Target: BRCT domain-containing protein, from Bacteria

Target sequence: MRKAYLLVHSETLGSRDQVKAVLNRLPEVLTWRYDLPHSFYILSEADAGTLARRIREESGNKGRFIVTEIASNKYGWLTPESWYLINQKRTKPKS

Starting minibinder sequence: MDEKINAIQSFLRSLVEAGKDVERVMELYTEMMAPIYEFDLTDEQYLMIFEFWKYLEREREAQ

Structure prediction before any mutation:
Amino acid sequence: MRKAYLLVHSETLGSRDQVKAVLNRLPEVLTWRYDLPHSFYILSEADAGTLARRIREESGNKGRFIVTEIASNKYGWLTPESWYLINQKRTKPKS
Amino acid sequence: MDEKINAIQSFLRSLVEAGKDVERVMELYTEMMAPIYEFDLTDEQYLMIFEFWKYLEREREAQ
């Protein structure tokens, strides 16, 4: 089952571009979106522990970050594409 | 729900057509839509939302 995750990271994990590159190499990451500083929305079927360990391994086994599943108890002011990924857990609407 | 989304978009379109700052209208769209995203929306409703966001992006670039 697909889950939407919030990744929040320090620069010790990497820059935005470095973290993008890591996420693009991981088959566990179905897609990601970046709207906020030092953070990513991630779509994955993996549990948080698995996803976090893979991210750390691909980042050189260093850096501080958290991966947390986005719960139904949430609220925010985000772009439509971010909300779609978070709520529908898909990359594009089916027309 | 479609009526709520349509009402928000119609109001904001009138602001853009009246020459209001599109960046401010985009902020207002985000604010007015925030409670709407709490509902379990359909893909068709997301398409309505995306198309209006694209309209606002185009208007911002033209302004």
């Amino acid at each position: 089952m697909r889950k939407a995750y919030l990744l929040v990271h320090s620069e010790t994990l990497g820059s935005r571009d470095q973290v993008k590159a890591v996420l693009n190499r991981l088959p566990e990451v179905l897609t990601w979106r970046y709207d906020l500083p030092h953070s990513f929305y991630i779509l994955s079927e993996a549990d948080a522990g698995t996803l976090a360990r893979r991210i750390r391994e691909e980042s050189g086994n260093k850096g501080r970050f958290i991966v947390t599943e986005i719960a139904s108890n949430k609220y925010g002011w985000l772009t439509p594409e971010s909300w779609y990924l978070i709520n529908q857990k898909r990359t594009k609407p089916k027309s | 729900m479609d009526e709520k989304i349509n009402a928000i978009q119609s109001f904001l379109r009138s602001l853009v057509e009246a020459g209001k700052d599109v960046e401010r209208v985009m902020e207002l769209y985000t604010e007015m839509m925030a409670p709407i995203y709490e509902f379990d929306l359909t893909d068709e409703q997301y398409l309505m939302i995306f198309e209006f966001w694209k309209y606002l992006e185009r208007e911002r670039e033209a302004q």

Every structure described here, and every gain, loss or tie in binding, is a computed estimate rather than a measurement.

## Candidate 1: A34E

Binder A34, in helix 2, rests against target Y75 and W77. Which way does predicted affinity move with A34E?

Result: Downward, so the starting design remains the parent sequence. The candidate cannot be placed reliably on the target. A larger, charged side chain probably fits poorly against these aromatic rings.

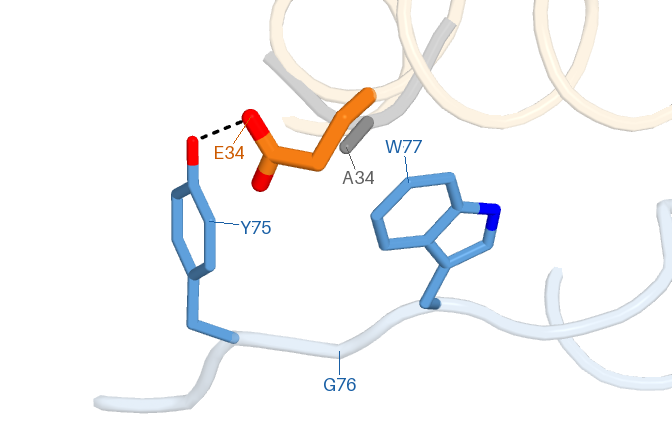
A34E beside target Y75 and W77, with the old side chain gray, the new one orange and target residues blue. These views use one predicted model apiece and draw its polar contacts as dashes; the text goes by what most predictions agree on, which may be fewer bonds.

## Candidate 2: F50W

Binder F50, in helix 3, contacts target P80, E81, Y84 and P93. Is F50W expected to hold the target more firmly than the parent sequence does?

Result: No, less firmly, and F50 stays. No dependable binding arrangement emerges, which suggests that tryptophan is too bulky for the space phenylalanine fills.

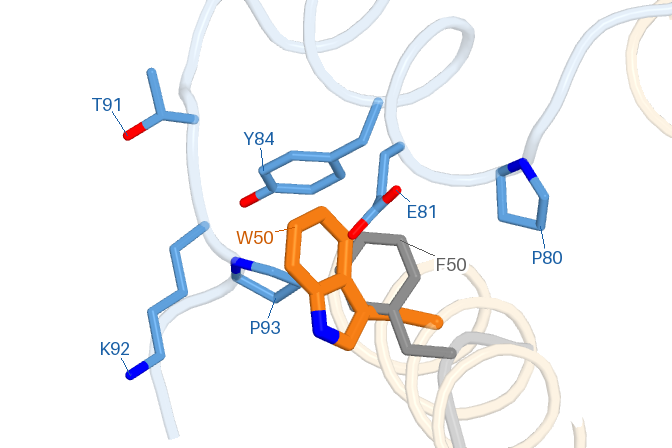
F50W with target P80, E81, Y84 and P93.

## Candidate 3: L47R

Binder L47, in helix 3, lies against target P93 and S95. What verdict would you give L47R for predicted binding?

Result: Unfavourable; predicted binding goes down, and L47 stays. Arginine trades the leucine's packing for a hydrogen bond to the backbone of target K94. Elsewhere, binder T30 reaches target L78, but binder Y37 loses its backbone hydrogen bond to target N87, and binder E57 comes close to the like-charged target E81. These costs may outweigh the gains.

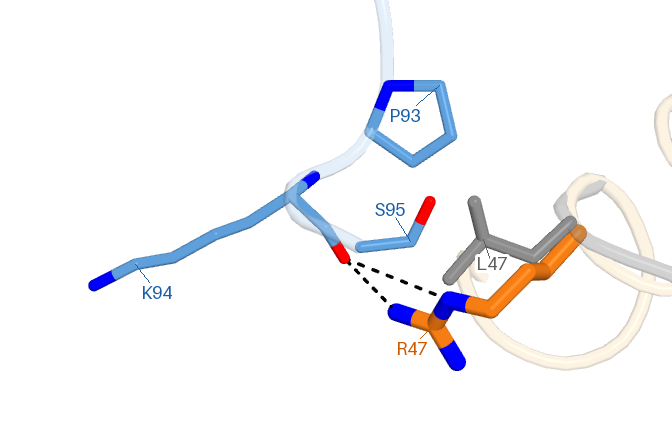
L47R with target P93, K94 and S95.

## Candidate 4: W53Y

Binder W53, in helix 3, sits against target P80. Judge the W53Y candidate: does modelled binding drop?

Result: Yes, it drops sharply, and the change is discarded. The binder's position becomes uncertain. Proline rings pair well with aromatic faces, and tyrosine may offer too small a face here.

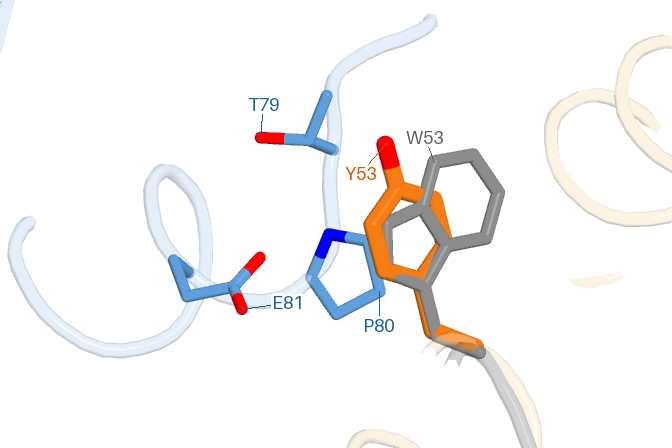
W53Y laid onto the parent sequence's pose, with target T79, P80 and E81.

## Candidate 5: Y46D

Binder Y46, in helix 3, contacts target Y84 and Q88 and hydrogen-bonds to target N87. Would Y46D strengthen the predicted grip?

Result: No, the predicted grip weakens greatly, and Y46 stays. No convincing complex forms. Aspartate probably lacks both the surface for the packing and the reach for the hydrogen bond.

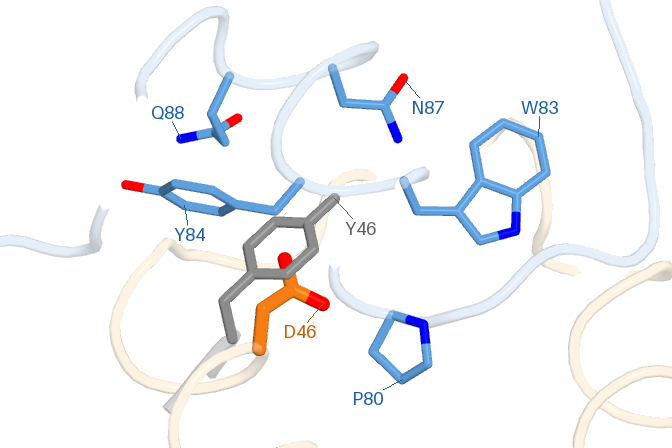
Y46D laid onto the parent sequence's pose, with target W83, Y84, N87 and Q88.

## Candidate 6: P35L

Binder P35, in helix 2, only grazes target Y75. Assume P35L is introduced. Is binding predicted to drop?

Result: Yes, it is predicted to drop, so P35 stays. Leucine settles against target Y75, and binder W53 gains contact with target T79. The added contacts do not explain the decline.

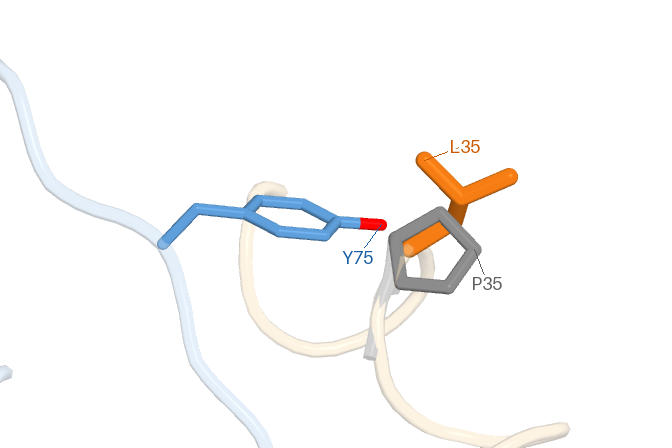
P35L beside target Y75.

## Candidate 7: D40L

Binder D40, in a loop, makes only marginal contact with target Q88. In which direction does D40L move the computed affinity?

Result: Steeply downward, and D40 is retained. The candidate has no well-defined placement. So faint a contact hardly accounts for this; the aspartate may instead help shape the loop between helices 2 and 3.

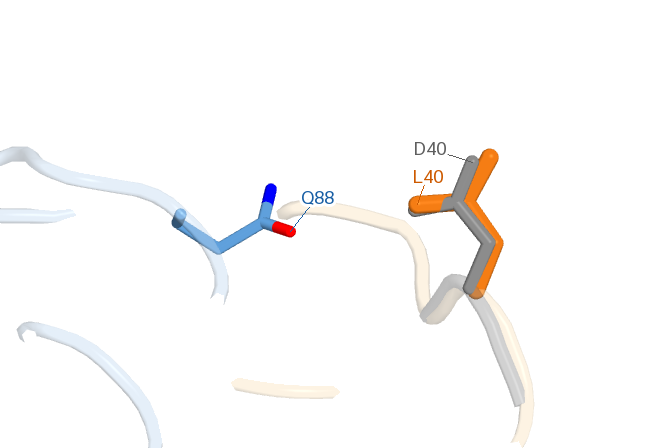
D40L laid onto the parent sequence's pose, near target Q88.

## Candidate 8: P35M

Binder P35 sits at the fringe of target Y75. Does P35M leave the target bound more firmly in the prediction?

Result: No, about as firmly, and the parent sequence is unchanged. Binder M35 makes a backbone hydrogen bond to target Y75, and binder W53 meets target T79, but these bring no clear net benefit.

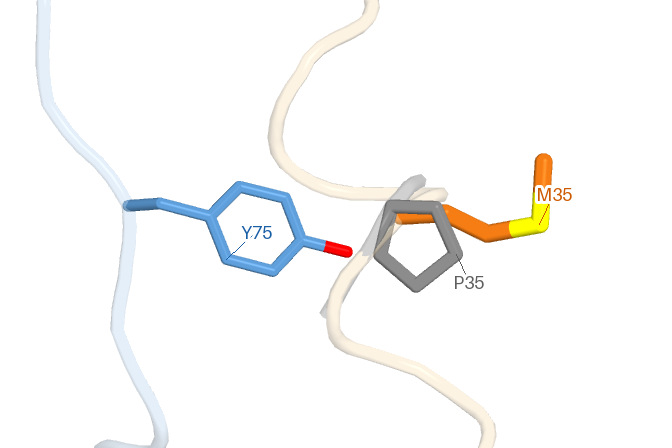
P35M beside target Y75.

## Candidate 9: E38Q

Binder E38, in helix 2, leans on target Y75. What is your verdict on E38Q for predicted binding?

Result: Favourable; predicted binding goes up, and E38Q enters the parent sequence. Glutamine keeps the contact with target Y75, while binder T30 gains one with target L78. A neutral amide is probably easier to shield from water against a ring than a carboxylate of similar size.

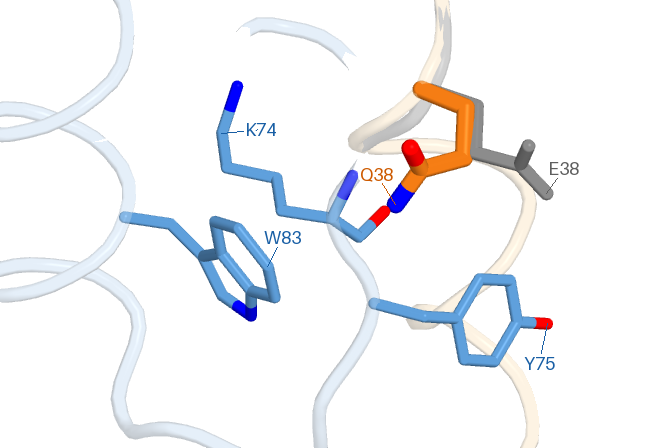
E38Q with target K74, Y75 and W83.

## Candidate 10: D43K

Binder D43, in helix 3, forms a salt bridge with target R90, touches target P93, and hydrogen-bonds to target Y84 and the K94 backbone. Judge D43K: does computed binding fall?

Result: Yes, it falls a long way, and D43 stays. The binder finds no reliable seat. Lysine likely replaces attraction to target R90 with repulsion, and its side chain cannot accept the hydrogen bonds.

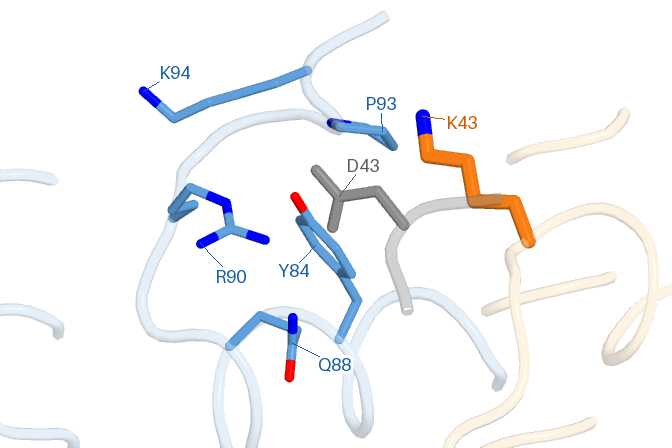
D43K laid onto the parent sequence's pose, with target Y84, R90, P93 and K94.

## Candidate 11: Q38A

Binder Q38 lies against target Y75. Would Q38A tighten the modelled grip?

Result: No, the modelled grip weakens, so Q38 is kept. Alanine makes no lasting contact with the target. Since both glutamine and alanine are neutral, removing the original charge seems to help only if the side chain still reaches target Y75.

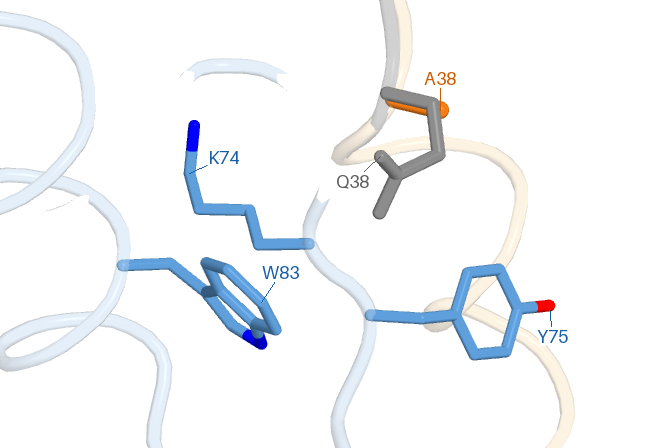
Q38A with target K74, Y75 and W83.

## Candidate 12: D43E

Binder D43 engages target Y84, R90, P93 and the K94 backbone. Suppose D43E is made. Is binding predicted to drop?

Result: Yes, a drop is predicted, and D43 stays. Glutamate preserves those interactions, adding packing against target Y84 and a hydrogen bond to target Q88. The contacts alone do not account for the loss; the longer, more flexible side chain may cost more to hold in place.

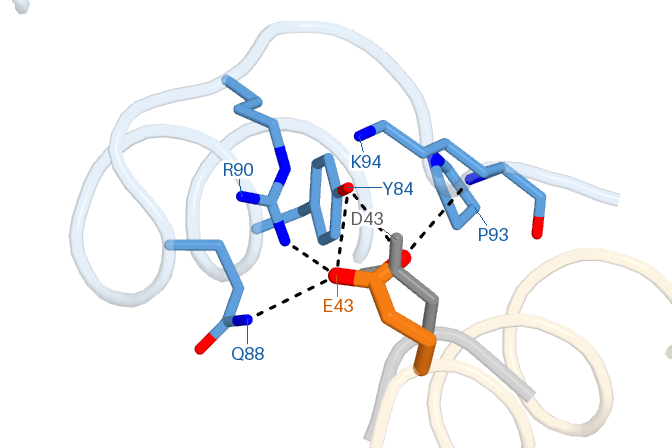
D43E with target Y84, Q88, R90, P93 and K94.

## Candidate 13: P35M

Binder P35 still just brushes target Y75 in the parent sequence, which now carries Q38. Which way does P35M move predicted affinity in this setting?

Result: Nowhere; it stays about level, and the change is not adopted. The backbone hydrogen bond from binder M35 to target Y75 appears again, and binder Q38 gains a hydrogen bond to the backbone of target K74. Such bonds may do little more than replace bonds to water.

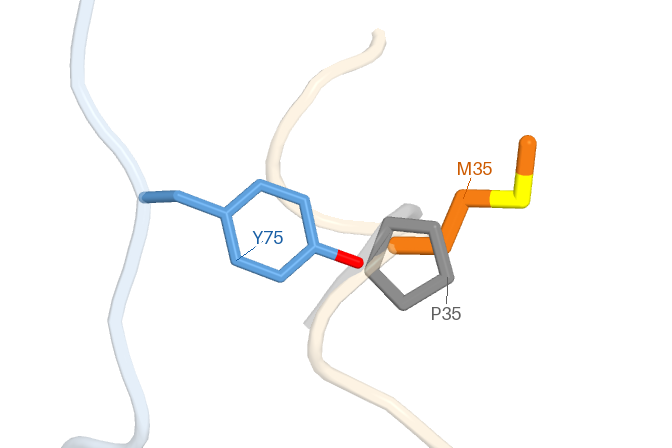
P35M next to target Y75.

## Candidate 14: Y46A

Binder Y46 rests on target Y84 and Q88 and hydrogen-bonds to target N87. Is the target expected to be held more firmly with Y46A?

Result: No, far less firmly, and Y46 stays. The complex is no longer well defined. Because neutral alanine, like aspartate, brings a large loss, the missing ring and hydroxyl are the likely common cause.

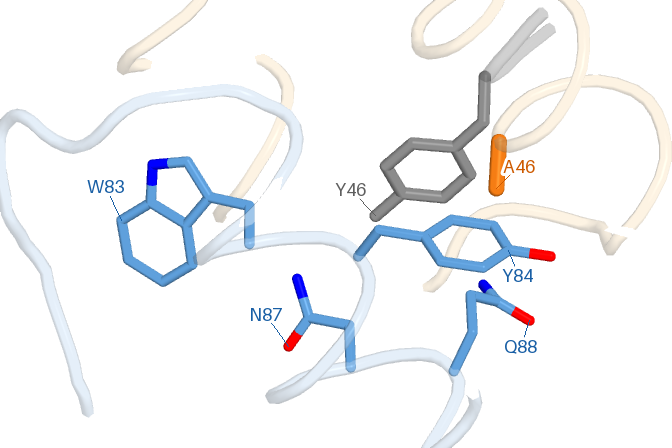
Y46A with target W83, Y84, N87 and Q88.

## Candidate 15: L41Y

Binder L41, in the loop, scarcely reaches target Q88. How would you rate L41Y for predicted binding?

Result: Very unfavourable; predicted binding plunges, and L41 is retained. No trustworthy placement emerges. The slim original contact offers little explanation, though a bulky ring might distort the loop or crowd the target.

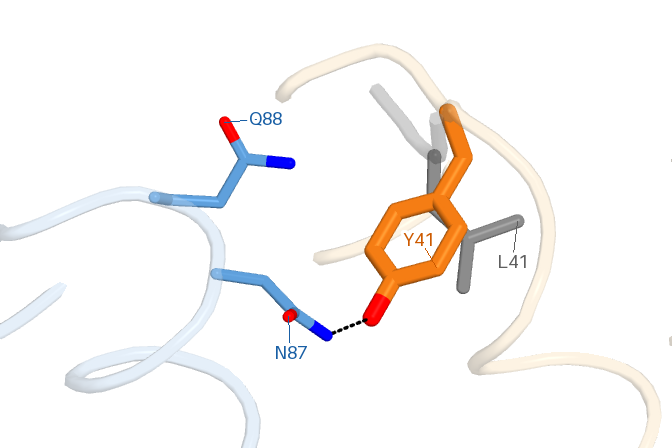
L41Y with target N87 and Q88.

## Candidate 16: Y37F

Binder Y37, in helix 2, contacts target W83 and makes a backbone hydrogen bond to target N87. Judge Y37F: does modelled binding decline?

Result: Yes, it declines, and Y37 stays. Phenylalanine keeps both interactions and also touches target P80. Binder W53 gains a hydrogen bond to target E81, while binder T30 loses contact with target W77. That loss may contribute, but the contacts give no clear reason why the hydroxyl matters.

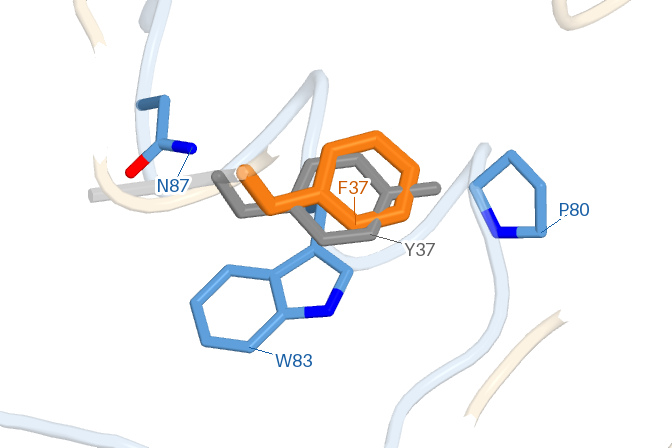
Y37F with target P80, W83 and N87.

## Candidate 17: T30M

Binder T30, in helix 2, touches target W77 and L78. Would T30M strengthen the predicted grip?

Result: Yes, predicted binding strengthens, and T30M joins E38Q in the parent sequence. Methionine lies against target L78 and T79 rather than W77. Its long, flexible, nonpolar side chain probably follows this target loop better than short, branched threonine does.

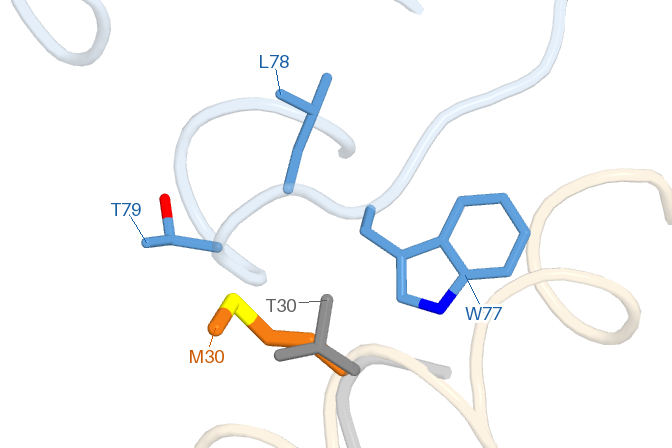
T30M with target W77, L78 and T79.

## Candidate 18: I49T

Binder I49, in helix 3, contacts target P80. Assume I49T is introduced. Is binding predicted to drop?

Result: No, it is predicted to rise, and I49T is carried forward. Threonine still touches target P80. Binder M30 now also meets target W77, binder Y37 meets target P80, and binder Y46 meets target W83. The smaller side chain may let both helices settle closer to the target.

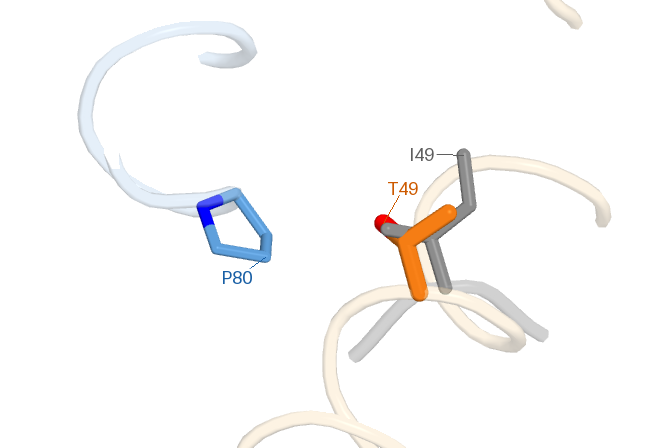
I49T beside target P80.

## What this target wants from a binder

The best design combines T30M, E38Q and I49T. It is predicted to bind far better than the starting design, with a confidently modelled interface.

Final sequence: MDEKINAIQSFLRSLVEAGKDVERVMELYMEMMAPIYQFDLTDEQYLMTFEFWKYLEREREAQ

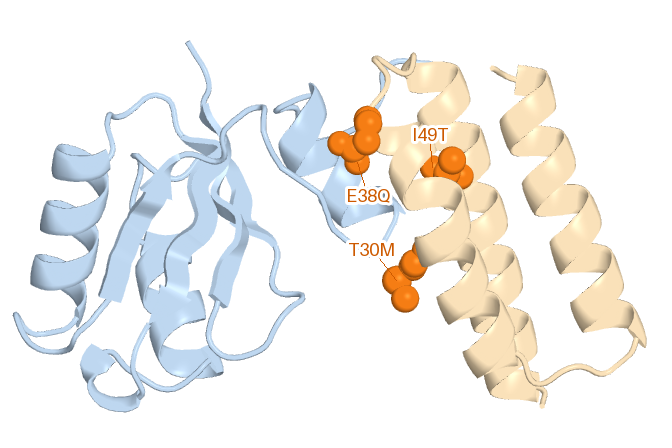
The whole final complex, with the target pale blue, the binder pale orange and the side chains changed by T30M, E38Q and I49T as orange spheres.

The predictions favour aromatic side chains against the target helix from P80 to Q88: binder Y37 on target P80 and W83, binder Y46 on target W83, Y84 and Q88 with a hydrogen bond to N87, and binder F50 and W53 around target P80. Beside them, they favour a short acid, binder D43, paired with target R90 and hydrogen-bonded to target Y84 and the K94 backbone. At binder position 47 they prefer leucine to arginine against target P93, and at 49 threonine to the larger isoleucine.

Along the target loop from Y75 to T79, they favour uncharged residues of suitable length at binder positions 30, 34 and 38: a flexible methionine, a small alanine, and a glutamine that reaches target Y75.

In the binder, the predictions argue most strongly against removing the Y46 ring, shrinking W53 to tyrosine, reversing the D43 charge, or making the loop changes D40L and L41Y. Even the conservative Y37F, F50W and D43E lower predicted binding, and replacing P35 adds contacts without benefit, so extra contacts alone are a poor reason to keep a change.